The target is the tRNA1Val (adenine37-N6)-methyltransferase of Flavisolibacter, or possibly one domain of it. The site considered here is a surface formed by a helix, neighbouring strands and their loops, and it was addressed with a three-helix minibinder of 83 residues.

Target sequence: MPNPYFQFKEFIVYQDHCAMKVTTDSCLFGAWCAAEIQKLHCSKILDIGTGTGLLALMIAQKNTGNIDAVELDDHAARQALENISVSPWKDRISIFKSDILEHVGKYDCIISNPPYYENELQSPELKNNLAHHSISLTLKDIIRYASQALTGRGYFFLILPYKRLLEAEKMLLGQNLFLHKTLIIKQTTTHSPFRVMIMAGKERKGLPGIEVIPIKNGEVYSENFKDLLKDYYLYL

Starting binder: MSDELSEGIKAYKEAAENLSQPSEDIEIIETVLQLLEISLEDIKQAEEFSEEEREELVEEVEEVIELFEELLEEFEEEEEEEE

Modelled complex:
């Protein structure tokens, strides 16, 4: 049976009513976003496809801005509301059960950990499995939305499969979003990369920043992972 | 003039030092080179930079490209020796 909750130092995430579970890479993404946003002057933040509310909670722990969290799935939205309601930051996080493409707002920072990148999800087999469901949000849709919903100096943070990095960069440029930082994520120091986390902005930066981060070095968490997660995980 | 590297170049040198698995990391090097070429072409076309700013940015990106091209060549040689 999956763990019904995940306990952090300052908050708890219940996940027994949400298909999208807390994962190591989602925690790493949340911690990284929280640290980067802390360096910025973001007063309004959007979490696209909030799921359990994990990313919103992690950002709220390190930042003082107001957070809108949008989720289409009814069960997930109720789970997120529950998690936020018992958190220390419930008065700064607002949950919206809606389609993100219909959501209106302007944000200094937008973050997203979408469940799929729909080029993979538009295979004939997946389409048949989703016959009762509306067409899923594509990477292109997310990037176009973010470009339109960001303020003039806004930042967009995205986690995606590593193999889609170059495709995402071209989509970002097509929407006048410019890569500022790229984190290439490996499961261990000896594995091929599997995820990438990107920060893009409305202003050109020149040479984008880069890091290569293994989650583990051998059997233990890497120093980079520990540094980012130390204020969140009970035990590292 | 001091030989201090920009923070950007330092980040790329640090990333390069963390790439030590030739068979697993060649793909990362190739992807980084492609990102840098995209960035280089974008900077060359960008109108908001002065000519001096553009020249400095192009030189910075080209320096990192050279770094990663050398690393790729080194890793390809190590792959051939292991086979």
């Amino acid at each position: 049976m999956p763990n019904p909750y995940f306990q952090f130092k300052e908050f708890i995430v219940y996940q027994d009513h949400c298909a999208m579970k807390v994962t190591t890479d989602s925690c790493l993404f949340g911690a990284w976003c929280a640290a980067e946003i802390q360096k910025l002057h973001c007063s309004k933040i959007l979490d696209i496809g909030t799921g359990t509310g994990l990313l919103a909670l992690m950002i709220a722990q390190k930042n003082t801005g107001n957070i809108d969290a949008v989720e289409l799935d009814d069960h997930a939205a109720r789970q997120a509301l529950e998690n936020i309601s018992v958190s220390p930051w419930k008065d700064r996080i607002s949950i919206f059960k809606s389609d993100i493409l219909e959501h209106v707002g302007k944000y200094d920072c937008i973050i997203s950990n979408p469940p799929y990148y729909e080029n993979e999800l538009q295979s004939p087999e997946l389409k048949n499995n989703l016959a009762h469901h509306s067409i899923s949000l594509t990477l292109k849709d997310i990037i176009r939305y973010a470009s339109q919903a960001l303020t003039g100096r806004g930042y967009f943070f995205l986690i995606l499969p590593y193999k889609r990095l170059l495709e995402a960069e071209k989509m970002l440029l097509g929407q006048n979003l410019f890569l500022h930082k790229t984190l290439i994520i490996k499961q261990t120091t000896t594995h091929s990369p599997f995820r990438v986390m990107i920060m893009a902005g409305k202003e050109r930066k020149g040479l984008p920043g880069i890091e290569v981060i293994p989650i583990k070095n051998g059997e233990v968490y890497s120093e980079n992972f520990k540094d980012l997660l130390k204020d969140y995980y009970l035990y590292l | 003039m001091s030989d201090e590297l920009s923070e950007g170049i330092k980040a790329y040198k640090e990333a390069a030092e963390n790439l030590s698995q030739p068979s697993e990391d060649i793909e990362i090097i190739e992807t980084v080179l492609q990102l840098l070429e995209i960035s280089l072409e974008d900077i060359k076309q960008a109108e908001e930079f002065s000519e001096e700013e553009r020249e400095e940015l192009v030189e910075e990106v080209e320096e990192v490209i050279e770094l990663f091209e050398e690393l790729l060549e080194e890793f390809e040689e190590e792959e051939e020796e292991e086979e």

All structures and binding effects described here came from computation, not from measurement.

In the starting model, binder helix 2 ran across the site, from target Tyr162, Lys186 and Ser192, past Leu165 and Leu166, to Arg204. Helices 1 and 3 flanked target Leu207, and helix 1 also reached Pro208 and Ile210. Each trial placed mutations in the parent, meaning the best binder so far, and was judged against it. Because mutations came in pairs, the explanations are inferences.

Trial 1 introduced Ile38→Thr/Glu48→Lys, and predicted affinity fell. Binder Ile38 had rested against target Glu169 and Lys170, whereas the smaller, polar threonine reached only Glu169. Binder Glu48 had formed a salt bridge with target Arg204, which lysine merely grazed. Either the reduced nonpolar cover or the charge reversal beside an arginine could have been costly.

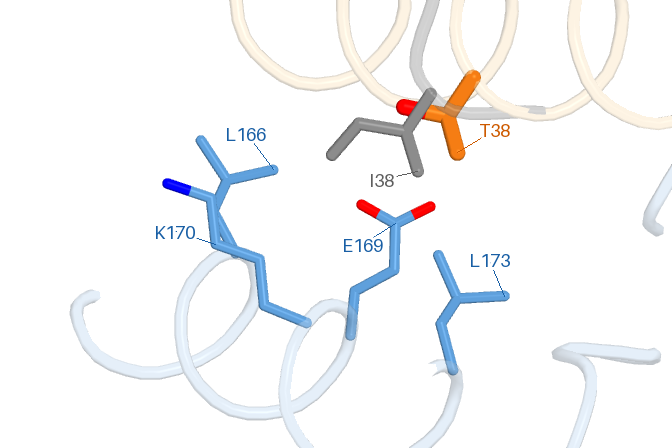
Ile38→Thr near target Leu166, Glu169, Lys170 and Leu173, with the old side chain gray, the new one orange and target residues blue. Dashes in these pictures mark polar contacts in a single prediction; the text goes by what most predictions agree on, which may be fewer bonds.

In trial 2, Ala15→Tyr/Glu24→Arg was predicted to bind far worse. The tyrosine lay against target Ile210 and Val212, which alanine had only brushed, while the arginine gave up the hydrogen bond from Glu24 to target Ser192. Binder Leu19, Gln21 and Ile43 also lost their contacts, suggesting that the bulky ring may have made room by displacing the binder.

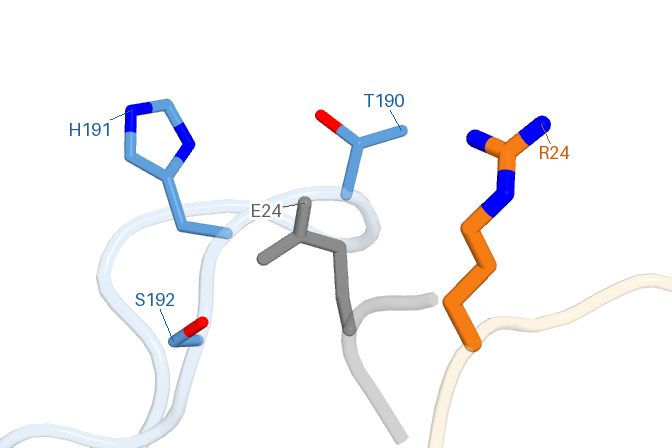
Glu24→Arg beside target Thr190, His191 and Ser192.

The calculation disfavored Asn18→Arg/Leu19→Ile in trial 3. Where asparagine had hardly met the target, arginine leaned on target Val212 and hydrogen-bonded to its backbone and to Asn224. Isoleucine, however, lost most of leucine's contact with Val212. Exposed hydrogen bonds compete with water and may not have repaid the lost nonpolar fit.

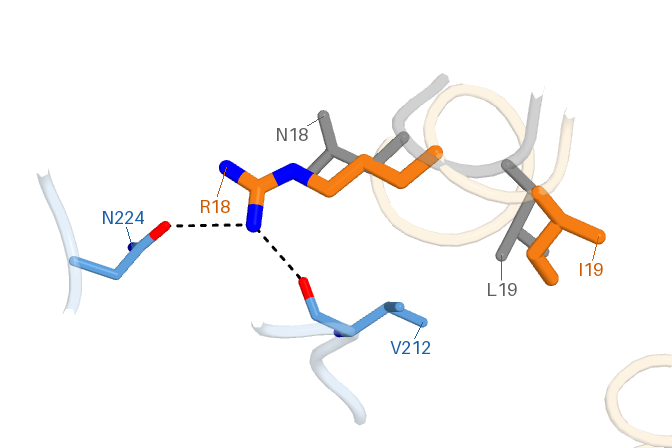
Asn18→Arg/Leu19→Ile with target Val212 and Asn224.

With Leu19→Val/Glu60→Met, trial 4, predicted affinity fell sharply. Valine no longer held target Val212, and methionine did not keep the contact that Glu60, in helix 3, had made with target Leu207. Binder Leu28's position, then still isoleucine, picked up Val212, and binder Ser39 bonded to the backbone of target Gly206, but these gains apparently did not compensate.

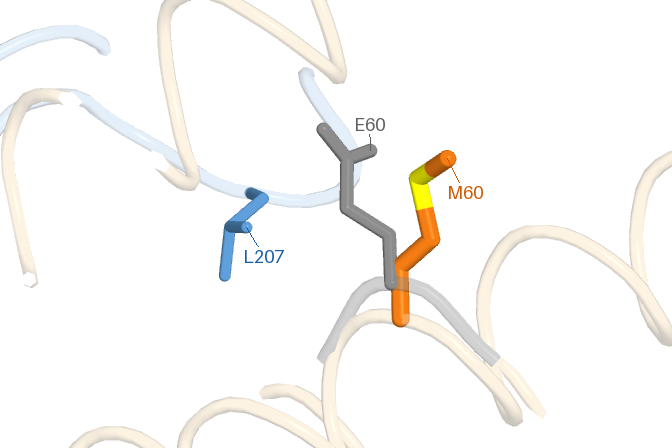
Glu60→Met near target Leu207.

Trial 5, Tyr12→Leu/Ile38→Tyr, was predicted to diminish binding greatly. Leucine retained the contacts with target Leu207 and Ile210 but had no hydroxyl to continue tyrosine's hydrogen bond to the Pro208 backbone. Tyrosine at binder position 38 met the same target residues as isoleucine, Glu169 and Lys170, so its bulk added no new partner.

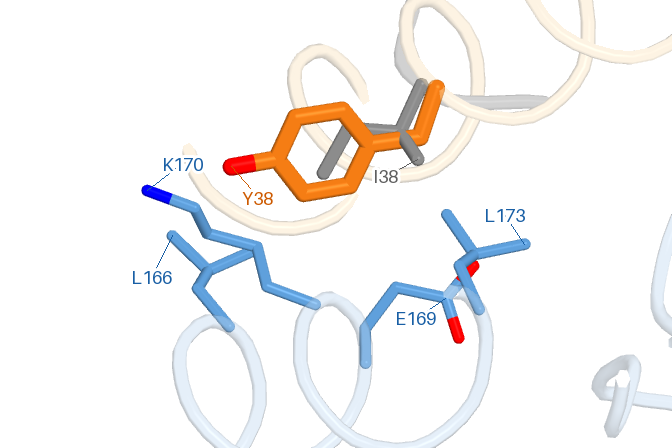
Ile38→Tyr among target Leu166, Glu169, Lys170 and Leu173.

Ile38→Tyr/Leu57→Gly, in trial 6, was inferior by the score. The tyrosine again lay against target Glu169 and Lys170. Glycine removed the contact of Leu57 with target Gly206, and nearby binder Val61 let go of target Leu207. Glycine also tends to destabilize helices, so helix 3 may have loosened.

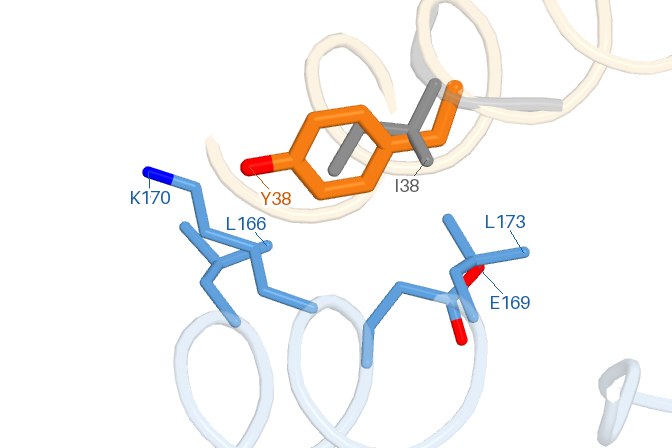
Ile38→Tyr facing target Leu166, Glu169, Lys170 and Leu173.

Trial 7 made Ala11→Ser/Ile28→Leu, and predicted affinity rose. Alanine had only skimmed target Ile210, but serine sat against it and hydrogen-bonded to its backbone. Leucine kept isoleucine's contacts with target Ile184 and Pro193 and extended to Val212. A small hydroxyl suits an exposed strand backbone, and leucine's different branching may have fitted the nonpolar patch better. Both mutations were carried forward in the new parent.

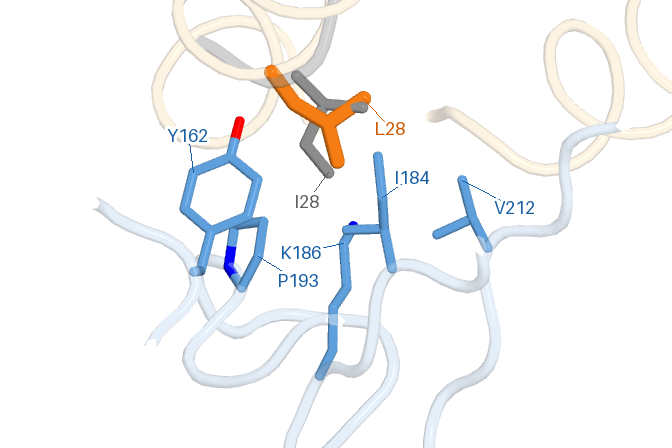
Ile28→Leu with target Tyr162, Ile184, Lys186, Pro193 and Val212.

In trial 8, Glu47→Thr/Val58→Ile left predicted affinity about level. Neither binder position, one in a loop and one in helix 3, had a lasting contact with the target before or after. Binder Asp42 lost its contact with target Leu173 at no evident cost, and the parent was retained.

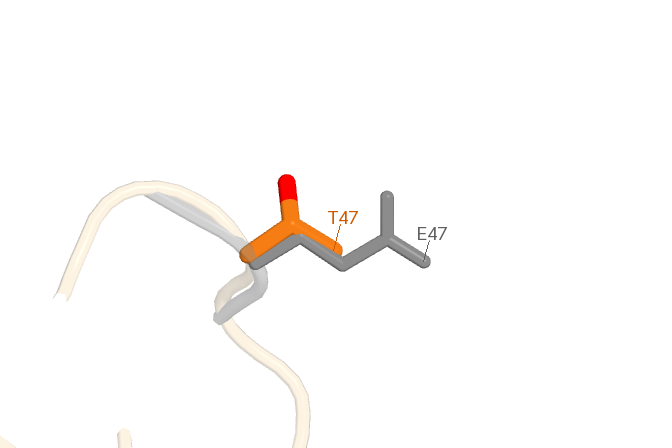
Glu47→Thr, with no target residue close enough to be drawn.

Gln21→Arg/Val32→His was predicted to bind worse in trial 9. Arginine touched target Thr190 as glutamine had. Histidine kept valine's contact with target Ile210, added Ile184 and hydrogen-bonded to Tyr162. Meanwhile binder Tyr12 and Glu27 lost their hydrogen bonds to target Pro208 and Tyr162. A polar ring in these greasy surroundings may have disturbed more than it supplied.

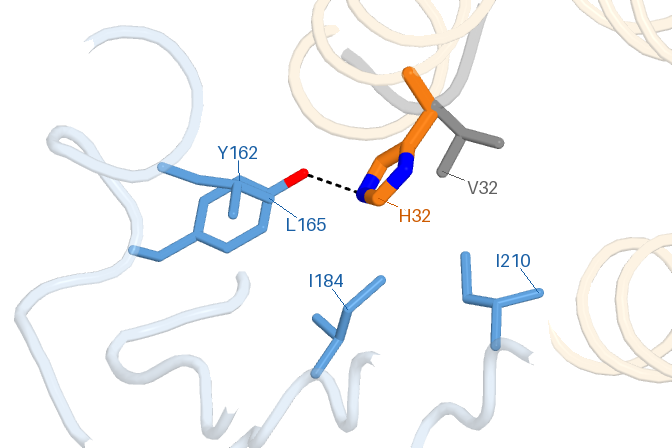
Val32→His among target Tyr162, Leu165, Ile184 and Ile210.

Predicted affinity fell in trial 10 with Glu24→Pro/Leu57→Ile. Proline could not continue the hydrogen bond to target Ser192, while isoleucine preserved the contact with target Gly206. The salt bridge from binder Asp25 to target Lys186 and the bond from binder Glu27 to target Tyr162 also disappeared, perhaps because proline reshaped the start of helix 2.

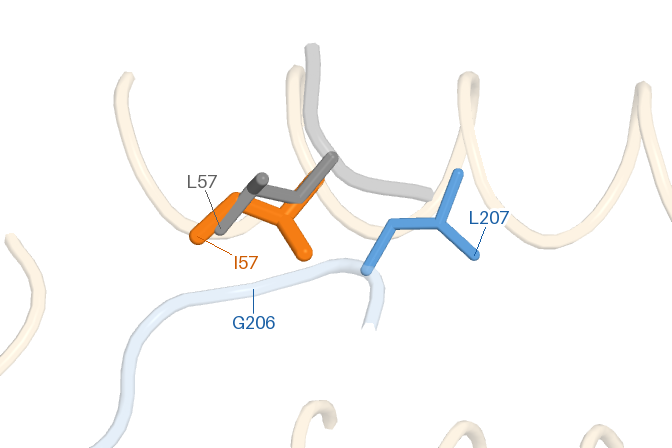
Leu57→Ile beside target Gly206 and Leu207.

Trial 11, Glu24→Asn/Ala46→Phe, was disfavored by the calculation. Asparagine traded the bond to target Ser192 for one to the Thr190 backbone and a contact with His191. Phenylalanine kept alanine's contact with target Arg204 and added Gly206. Binder Glu27, however, lost hold of target Tyr162 altogether, which may have outweighed these additions.

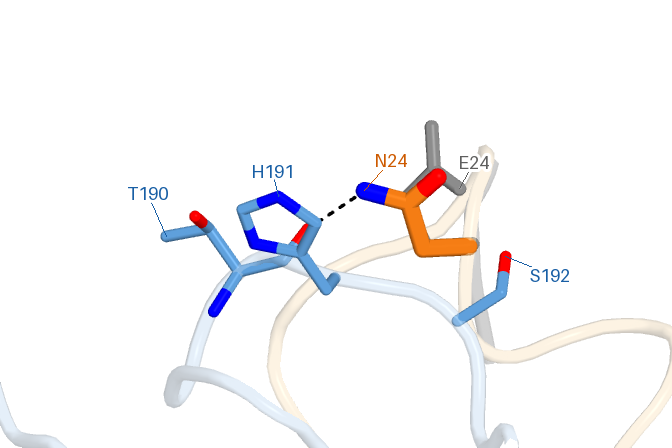
Glu24→Asn with target Thr190, His191 and Ser192.

Glu24→Arg/Val32→Met made little difference to predicted binding in trial 12, and the parent stayed. Arginine left target Ser192 but lay along Thr190 and bonded to its backbone. Methionine, nonpolar like valine, maintained the contact with target Ile210. Arg24 was therefore tolerable in this setting, which cast suspicion on Tyr15 in trial 2, although the parents differed.

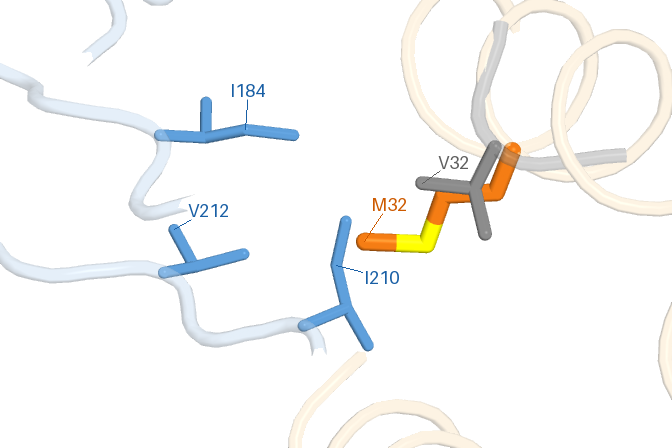
Val32→Met near target Ile184, Ile210 and Val212.

For trial 13, Tyr12→Leu/Leu28→Tyr, the calculation gave a steep fall in affinity. Leu12 held only target Ile210, losing Leu207 and the bond to Pro208. Tyr28 kept target Ile184 and Val212 but lost Pro193. Its neighbours Asp25 and Glu27 forfeited their polar links to target Lys186 and Tyr162, as might be expected if the ring was too large for the patch.

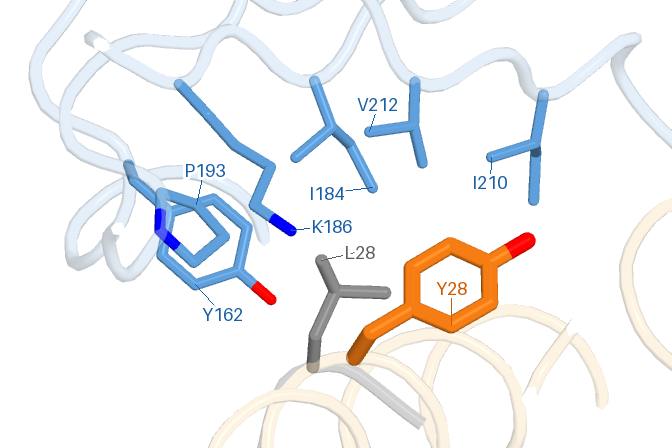
Leu28→Tyr with target Tyr162, Ile184, Lys186, Pro193, Ile210 and Val212.

Trial 14 combined Gly8→Leu/Tyr12→Phe and was predicted to diminish binding. Glycine had sat at the fringe of target Leu207, yet leucine ended up against target Ile210 and Val212, implying that helix 1 had shifted. Phenylalanine held none of tyrosine's contacts, binder Ser11 lost its backbone bond to target Ile210, and binder Glu4 came near the like-charged target Glu211. Added bulk or the missing hydroxyl could have driven the shift.

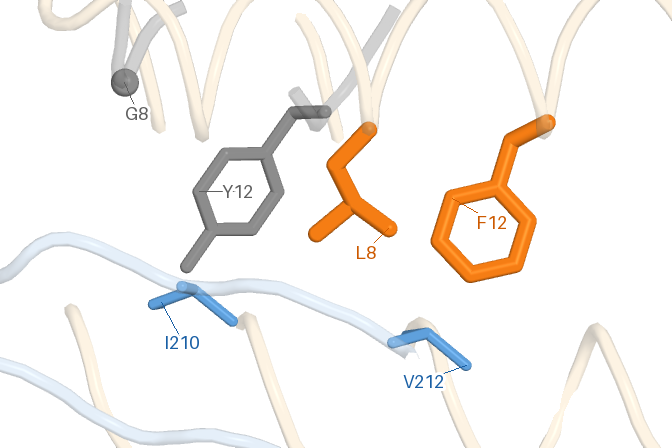
Gly8→Leu/Tyr12→Phe near target Ile210 and Val212, with the old binder laid onto the new pose.

Gly8→Ser/Glu83→Gln was predicted to boost binding in trial 15. Serine settled against target Leu207, which glycine had scarcely reached, and hydrogen-bonded to its backbone. Position 83, at the binder's C terminus, had no steady contact in either form. The serine was thus the likelier contributor, though it was not tested alone. Both mutations passed into the new parent.

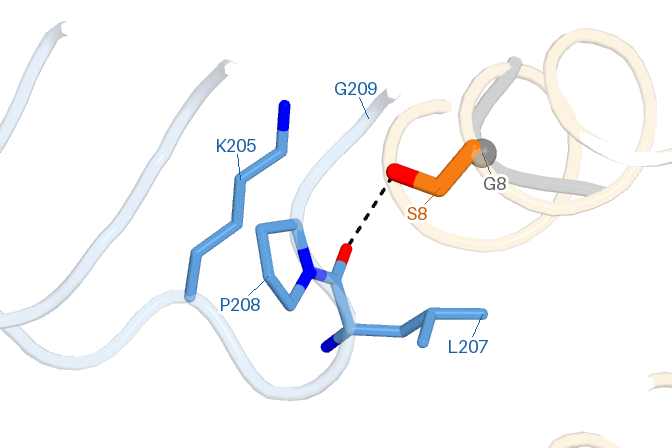
Gly8→Ser beside target Lys205, Leu207, Pro208 and Gly209.

In trial 16, Ser39→Thr/Glu41→Ala was about even with the parent by the score and was not kept. Serine had brushed target Gly206 and Pro208, while threonine, with its extra methyl, met Leu207. Binder position 41 stayed clear of the target. Binder Asp42 lost some contact with target Arg204, so small changes may have cancelled.

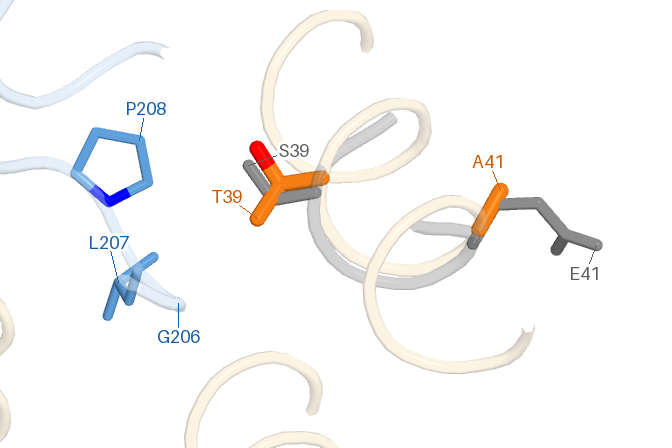
Ser39→Thr/Glu41→Ala near target Gly206, Leu207 and Pro208.

Trial 17 introduced Asp25→Asn/Gln34→Glu, and predicted affinity fell. Neutral asparagine gave up the salt bridge to target Lys186 and remained only marginally in touch with it. Glutamate rested on target Leu166 as glutamine had, but brought a charge to a nonpolar neighbour. Either change could have hurt, and binder Leu19 and Gln21 also slipped from target Val212 and Thr190.

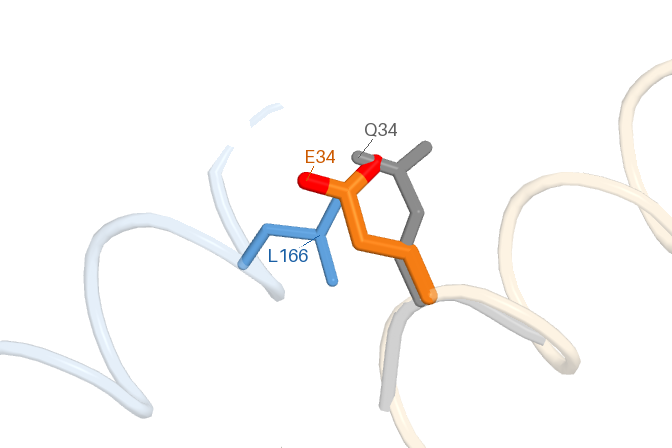
Gln34→Glu against target Leu166.

Ser6→Arg/Val64→Leu left predicted binding essentially unchanged in trial 18, so the parent stood. Binder position 6 had no lasting target contact either way. Val64 had none in this parent, and the longer leucine only grazed target Leu207, probably too lightly to matter.

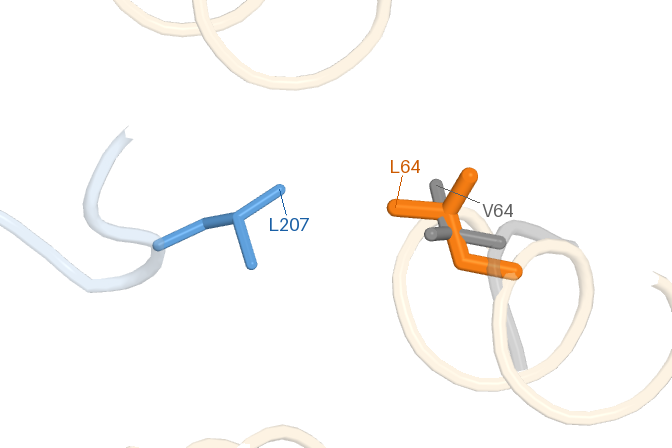
Val64→Leu near target Leu207.

The best design overall came from trial 15 and carried Gly8→Ser/Ala11→Ser/Ile28→Leu/Glu83→Gln. It was predicted to bind better than the starting design, and its interface was modelled with confidence.

Final binder: MSDELSESIKSYKEAAENLSQPSEDIELIETVLQLLEISLEDIKQAEEFSEEEREELVEEVEEVIELFEELLEEFEEEEEEEQ

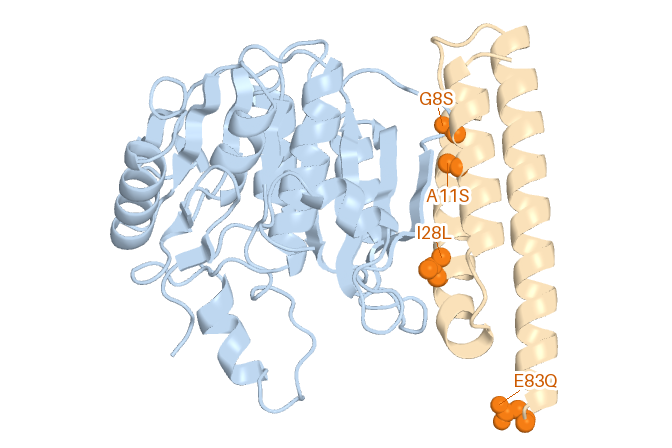
The whole final complex, with the target pale blue, the binder pale orange and side chains that differ from the start as orange spheres.

Taken together, the predictions favor a binder that reads the target backbone from Leu207 to Ile210 with hydroxyl groups. Small serines suited binder positions 8 and 11, while Tyr12 combined a bond to target Pro208 with cover for Leu207 and Ile210. They also favor aliphatic side chains at the nonpolar centre: binder Leu28 against target Ile184, Pro193 and Val212, Leu19 against Val212, valine or methionine at 32 against Ile210, and Leu35 and Ile38 along the target helix.

Around that centre, the favored designs kept acids opposite the target's bases, with binder Asp25 facing Lys186 and binder Asp42 and Glu48 facing Arg204. Binder Glu27 and Thr31 hydrogen-bonded to target Tyr162, while position 24 could accept glutamate or, in one pairing, arginine.

With the caution that every mutation had a partner, the predictions argue against replacing Tyr12 or Leu19, removing the charge of Asp25 or reversing that of Glu48, putting proline at 24 or glycine at 57, and introducing bulk at 8 or rings at 15, 28, 32 or 38. They favor modest side chains that add a contact while leaving the neighbouring ones in place.